# Fitting a nanobody to a pyrin domain

How can a binder cover greasy side chains without stranding the charges beside them? That is the problem on this pyrin domain-containing protein from Xenopus tropicalis, where helices and loops mix hydrophobic patches with acidic, basic and amide groups.

Target: MGKTTWDALVLTLGNLPPEKFIMFKGKLNNFNVPGINRVTRSELEGKSVIDVADLLIRRYTKAKGIQVTLMVLAEIGEREACEELREALKGVEDYNEPMETADSMR

Starting nanobody: EVQLQASGGGLVQPGGSLRLSCAASGITVSDAIMSWYRQAPGKQREVVATIMIGDLTMYQDSVEGRFTISRDMAKNTVYLQMNSLKPEDTAVYFCNALTLLGKVDIYWGQGTQVTVSS

Computed backbone of the complex, before any changes:
Amino acid sequence: MGKTTWDALVLTLGNLPPEKFIMFKGKLNNFNVPGINRVTRSELEGKSVIDVADLLIRRYTKAKGIQVTLMVLAEIGEREACEELREALKGVEDYNEPMETADSMR
Amino acid sequence: EVQLQASGGGLVQPGGSLRLSCAASGITVSDAIMSWYRQAPGKQREVVATIMIGDLTMYQDSVEGRFTISRDMAKNTVYLQMNSLKPEDTAVYFCNALTLLGKVDIYWGQGTQVTVSS
Repeated sequence: MGKTTWDALVLTLGNLPPEKFIMFKGKLNNFNVPGINRVTRSELEGKSVIDVADLLIRRYTKAKGIQVTLMVLAEIGEREACEELREALKGVEDYNEPMETADSMR
Repeated sequence: EVQLQASGGGLVQPGGSLRLSCAASGITVSDAIMSWYRQAPGKQREVVATIMIGDLTMYQDSVEGRFTISRDMAKNTVYLQMNSLKPEDTAVYFCNALTLLGKVDIYWGQGTQVTVSS
């Protein structure tokens, strides 16, 4: 059975130090996406990595949820986690990278 | 080399407006997650607005409805339109690019000062 976008999110968020996961949830609550219901504090309070991964996919869909996750990880200073997420997504069957770009052309 | 040139800051009165510009070279702004961060004196830098690949936008709660992030792909430039400015918006604003070409790379522009004061 192949890896999924959900699996990549759980792995990446689960590897965060506990204080960084708390920061991640706080930042996620603090952001608004026009046209998408805000992720509320009550939706995040006491929630596990698994619950948050589900929420990211349910709220934003797979592709957008990944971009939201990358942006929040970068904001809280977790560049290594961003790289881990990108690596975990390689070959994931239910995910298409929206910016698979021509870096060989640069 | 990637360069981000931020401009457009200044002194405005409460309720005023400013538009910040971030001209990019070495990357294409539509191929990166582009953000505006701000840093007030004695505070940590925080993201204020982000425009993602595929034009999804995201705003910090305190600026929603007042700030709009956009990009002009012909000029390879990202804008932050700031309306209804408040004293708490006073900060140095930074343009940021998160690129996903092979590896995750993060680039910062120079800051531009925004001061909201009577």

Every structure and every shift in binding described here comes from computation, not experiment. Each step edits the parent, the best nanobody so far. Residues are numbered sequentially along each chain, not by an antibody scheme.

## 1. What do T28->D and L101->V do together?

T28 in CDR1 has no steady target contact, while L101 in CDR3 rests on the target's M99 and T101. Predicted affinity stays about level, so the parent stands. D28 also makes no lasting contact, and V101 only grazes the target's R86 and E100. The leucine's contacts appear dispensable.

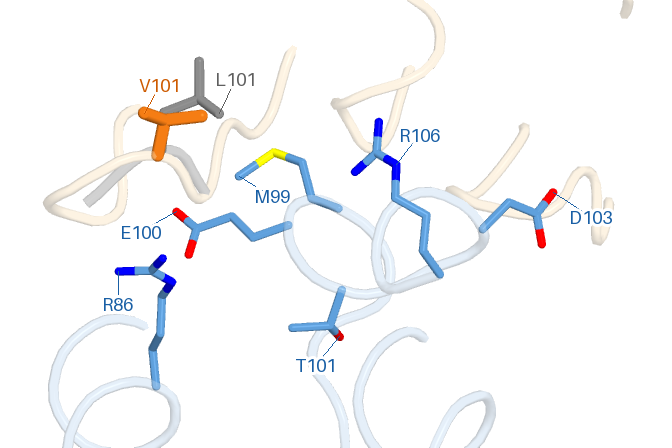
L101->V near target R86, M99 and T101, with the old side chain gray, the new one orange and target residues blue. Here and below, any dashes link polar atoms that lie close in one sampled model; only those that persist from model to model count as bonds in the text.

## 2. Does the branch point matter in I53->L?

I53 in CDR2 touches the target's P98 and M99 and hydrogen-bonds to Q67 through its backbone. The edit underperforms in silico and is dropped. L53 keeps that bond and lies against Q67 and P98, but loses M99, while the binder's V104 loses its backbone bond to target R79. Isoleucine's shape may seat the nanobody better.

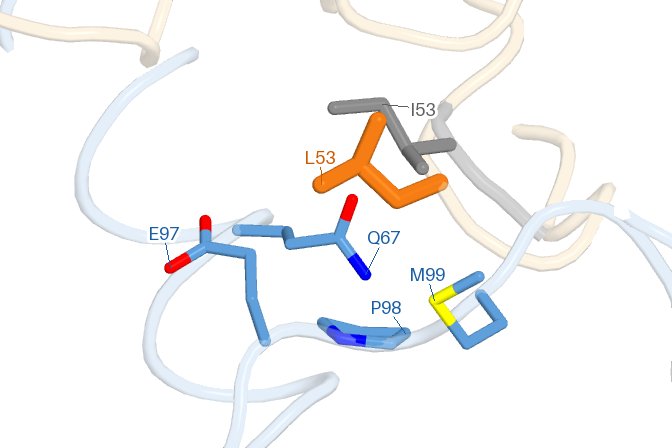
I53->L beside target Q67, P98 and M99.

## 3. How does L101->G with I106->F fare?

In CDR3, L101 contacts the target's M99 and T101, and I106 lies against R79. Computed binding goes down, and neither edit is kept. G101 merely brushes target R86. F106 adds target A74, but V104's backbone bond to R79 disappears. Either a floppier loop or the bulky ring could be responsible.

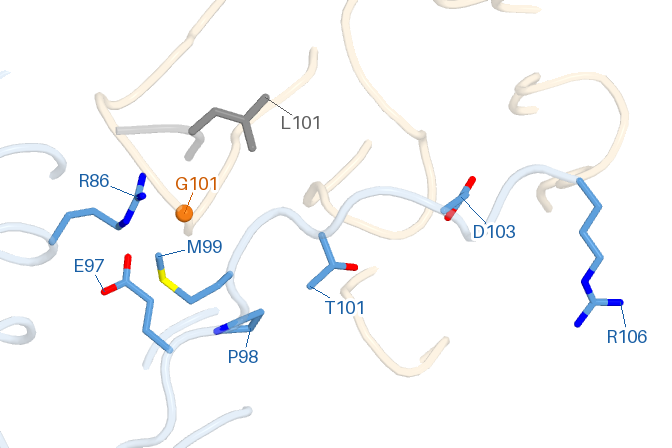
L101->G near target R86, M99 and T101.

## 4. What happens with the polar edit L101->N?

An amide replaces the leucine that meets the target's M99 and T101. The design performs much like the parent in silico, and the parent stays. N101 hardly reaches target R86, suggesting that this position need not be hydrophobic.

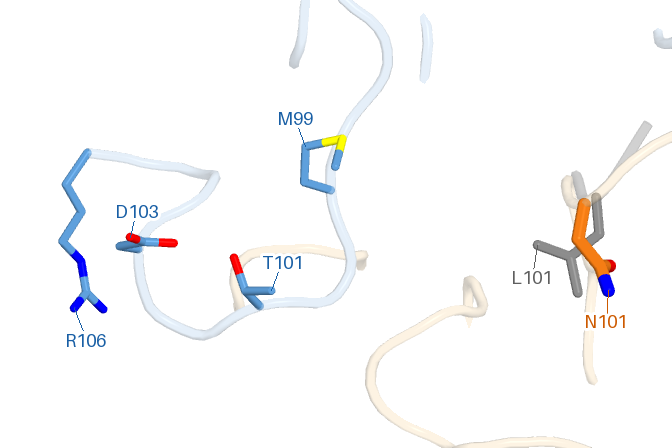
L101->N near target M99 and T101.

## 5. Can D55->G affect the interface?

D55 in CDR2 has no steady partner on the target. Predicted affinity increases, making this the new parent. G55 skims the target's E100, and the binder's S30 now contacts E100 too, though L101 loses target M99. Removing a negative charge near the target's acidic tail may ease repulsion, or glycine may relax the turn.

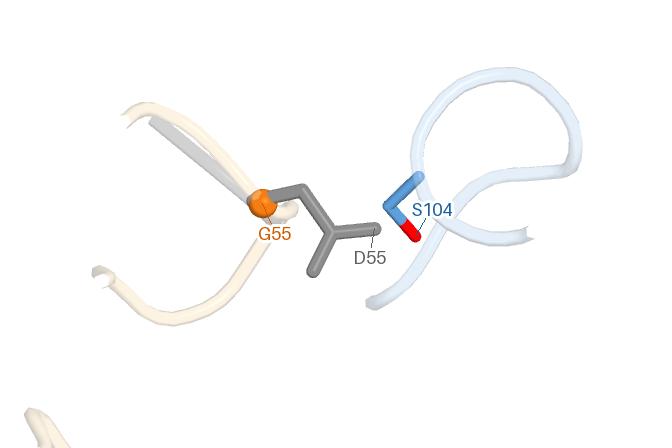
D55->G with target S104.

## 6. What about G54->S next door?

G54 makes a backbone hydrogen bond to the target's E100. The serine version is a far poorer predicted binder and is discarded. No reliable bound arrangement emerges, so its contacts are unknown. The turn may need a backbone shape that glycine adopts most easily.

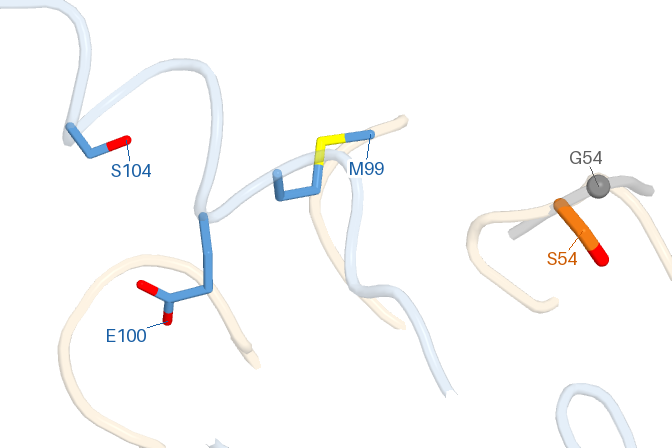
G54->S near target M99, E100 and S104.

## 7. What follows from M52->A?

M52 in CDR2 lies against Q67 and V68 on a target helix. Computed binding goes down sharply, so methionine stays. A52 reaches only Q67, and the neighboring I53 loses both its backbone bond to target Q67 and its contact with P98. A methyl group is probably too small to brace the loop.

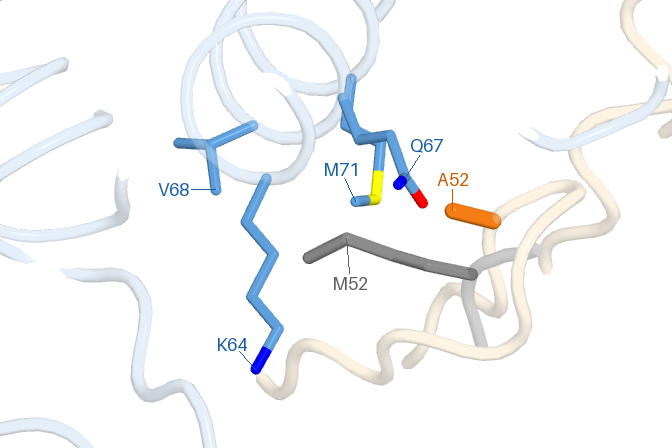
M52->A facing target K64, Q67, V68 and M71.

## 8. And from M52->L?

The same methionine, touching target Q67 and V68, becomes a branched residue. This design outperforms the parent in silico and replaces it. Like alanine, L52 contacts only Q67, so its own contacts do not explain the gain. However, I53 keeps its hold, suggesting that leucine supplies enough bulk with less flexibility than methionine.

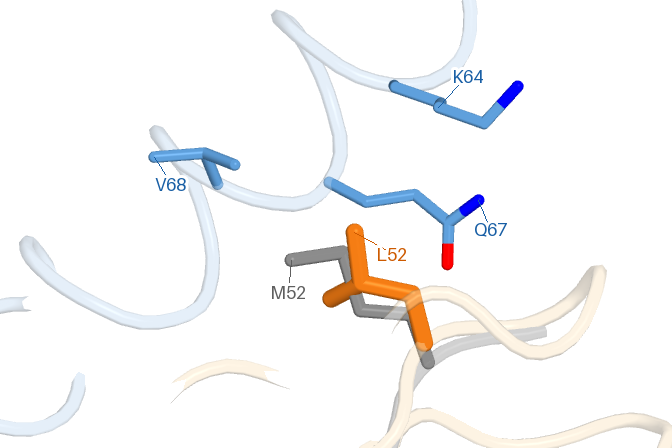
M52->L facing target K64, Q67 and V68.

## 9. How do S30->M and G54->I combine?

In this parent, S30 has no steady target contact and G54 just grazes target E100. The pair is expected to hurt badly and is not kept. M30 finds no partner. I54 meets the target's K64, Q67 and P98 and forms a backbone bond to Q67, but framework V47 loses its backbone bond to target E75. Given step 6, losing glycine is the likelier cause, though these edits are not separated.

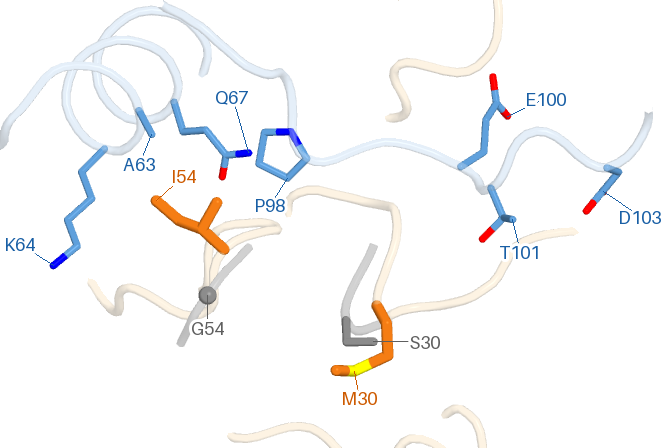
G54->I and S30->M with target K64, Q67, P98 and E100.

## 10. What comes of M58->G with L100->Y?

M58 in CDR2 covers the target's F31, V33, V68 and M71. L100 in CDR3 touches target L70 and R86, with a backbone bond to R86. The result is a better predicted binder, and both edits carry forward.

G58 only skirts target F31, N32 and V33. Y100 lies across target I66, Q67 and L70 and hydrogen-bonds to Y95, while the binder's D61 gains a backbone bond to target N30. Tyrosine suits such a mixed surface, offering a ring and a polar tip, but neither edit can be credited alone.

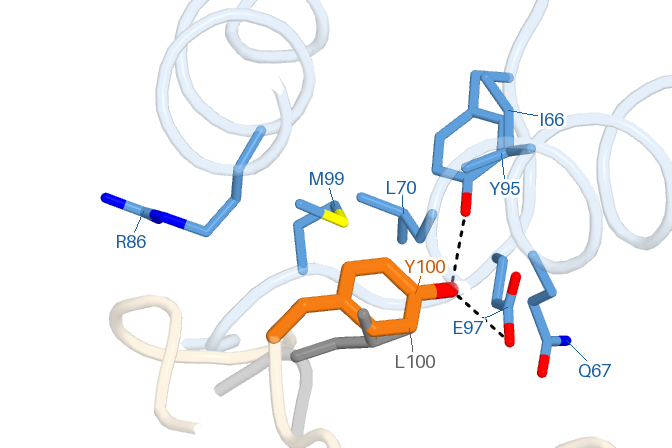
L100->Y among target I66, Q67, L70, R86 and Y95.

## 11. What does L101->V do in this setting?

L101 now leans on the target's P98. Computed binding is essentially unchanged, and leucine remains. V101 makes only glancing contact with target R86 and E97, again suggesting that this side chain contributes little.

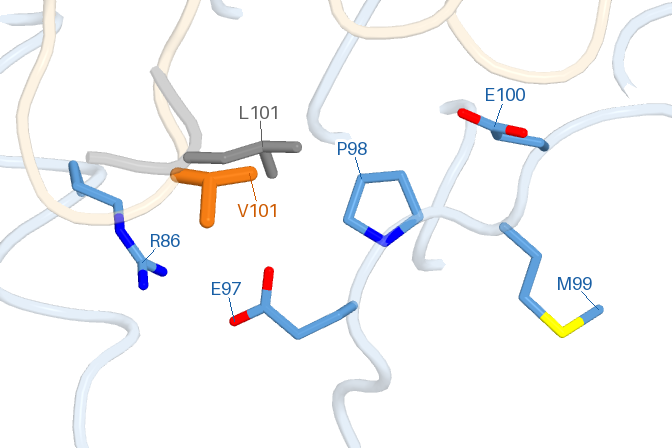
L101->V near target R86, E97 and P98.

## 12. What is the effect of I33->T?

I33 in CDR1 sits against the target's Q67 and L70. Predicted affinity decreases steeply, and the edit is rejected. T33 meets target M71 instead. Elsewhere, Y100 trades its bond to target Y95 for a backbone bond to R86, and V47 loses M71. A smaller, polar side chain probably fills this central spot poorly and unsettles its neighbors.

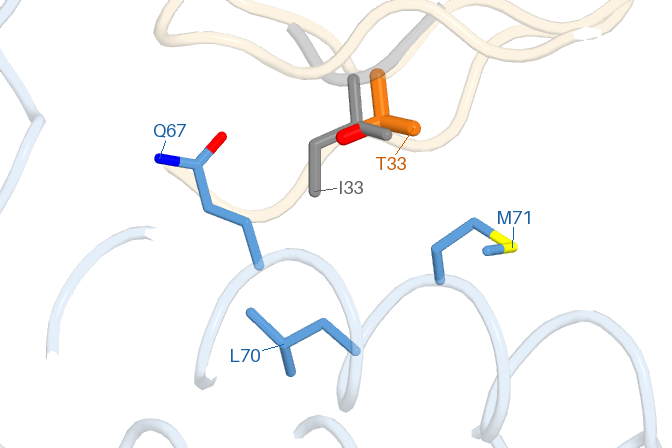
I33->T against target Q67, L70 and M71.

## 13. Where do L56->I and Y100->L lead?

L56 in CDR2 touches the target's V33, I36 and K64. Y100 spans target I66, Q67 and L70 and bonds to Y95. The pair underperforms in silico, leaving the parent in place. I56 retains only K64. L100 returns to L70 and R86 without the Y95 bond, and the binder's I33 loses L70. Thinner hydrophobic coverage at either position could explain the decline.

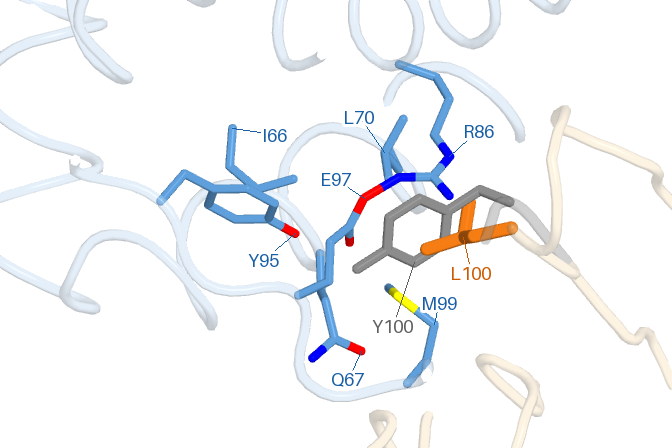
Y100->L among target I66, Q67, L70, R86 and Y95.

## 14. How does CDR3 respond to L98->P?

L98 rests on the target's L70. Computed binding goes down a long way, so leucine is retained. P98 scarcely reaches target A74. The binder's T99 takes over L70 and bonds to R86, while framework Y37 and V47 lose target E75 and M71, respectively. Proline's constrained backbone likely reshapes the loop and shifts the whole fit.

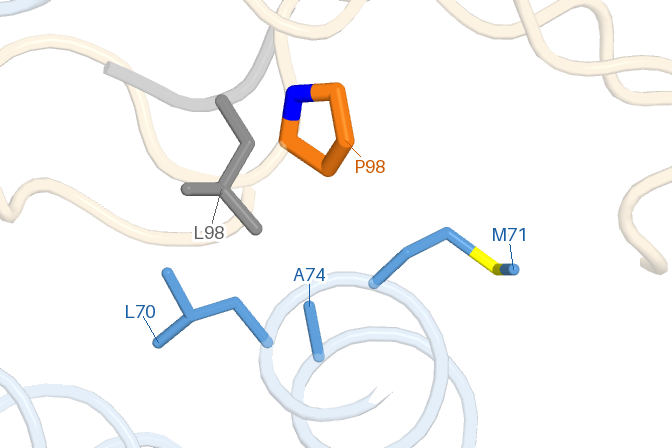
L98->P near target L70, M71 and A74.

## 15. What do Y100->S and L101->H change?

Y100 engages the target's I66, Q67, L70 and Y95, and L101 touches P98. These edits are expected to hurt and are set aside. S100 only brushes target R86 and E97, and H101 has no steady contact. Since position 101 tolerates valine and asparagine, the missing ring is the more plausible cause.

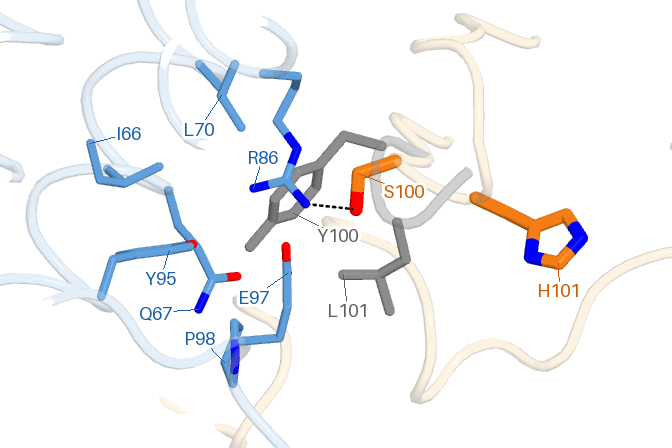
Y100->S and L101->H near target I66, L70, Y95 and P98.

## 16. What results from Y100->L with K103->E?

Y100 covers target I66, Q67 and L70 and bonds to Y95, whereas K103 in CDR3 hardly meets R86. Predicted affinity decreases, and the parent is kept. L100 contacts target L70 and P98 and makes a backbone bond to R86, but loses Y95. E103 stays marginal, with no salt bridge to R86. Tyrosine's loss is a theme shared with steps 13 and 15, although it never occurs alone.

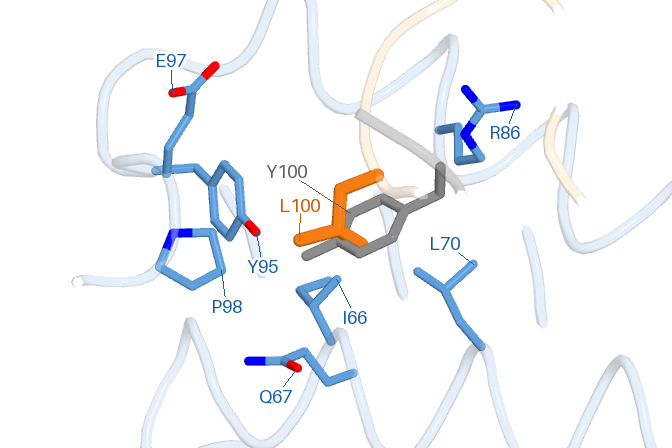
Y100->L among target L70, R86, Y95 and P98.

## Which design comes out ahead?

The step 10 design, carrying M52->L, D55->G, M58->G and L100->Y, is the best overall. It is a far better predicted binder than the start, with a confidently modelled interface.

Final nanobody: EVQLQASGGGLVQPGGSLRLSCAASGITVSDAIMSWYRQAPGKQREVVATILIGGLTGYQDSVEGRFTISRDMAKNTVYLQMNSLKPEDTAVYFCNALTYLGKVDIYWGQGTQVTVSS

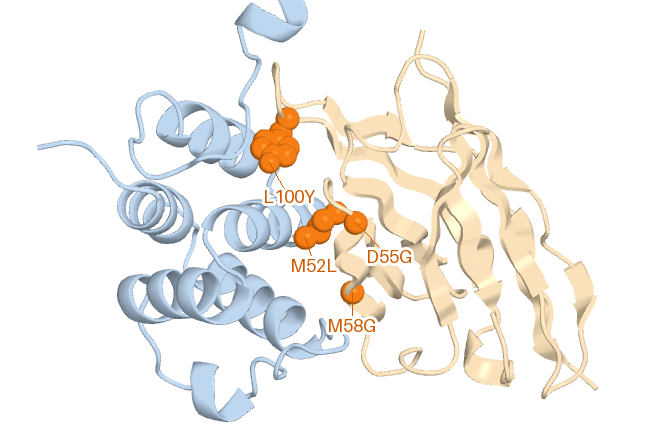
The final complex, with the target pale blue, the binder pale orange and side chains that differ from the start as orange spheres.

## What does this target want from a binder?

The predictions favor hydrophobic side chains along the target helix bearing Q67, L70 and M71: isoleucine at binder positions 33 and 53, and leucine at 52 and 98. They also lean toward L56 against target V33 and I36, and Y100 reaching target Y95, though that evidence comes from paired edits. Glycine is preferred at binder positions 54 and 55 and accommodated at 58, while 101 is fairly permissive.

Polar contacts flank this center in the model. The binder's Y59 bonds to target N32 and V47 to E75 through the backbone, and the binder's D61 and D105 form salt bridges with target R38 and R79. No step edits these positions, so their importance is inferred from structure alone.

For predicted binding, avoid a side chain at binder position 54, aspartate at 55, a tiny residue at 52, threonine at 33 and proline at 98.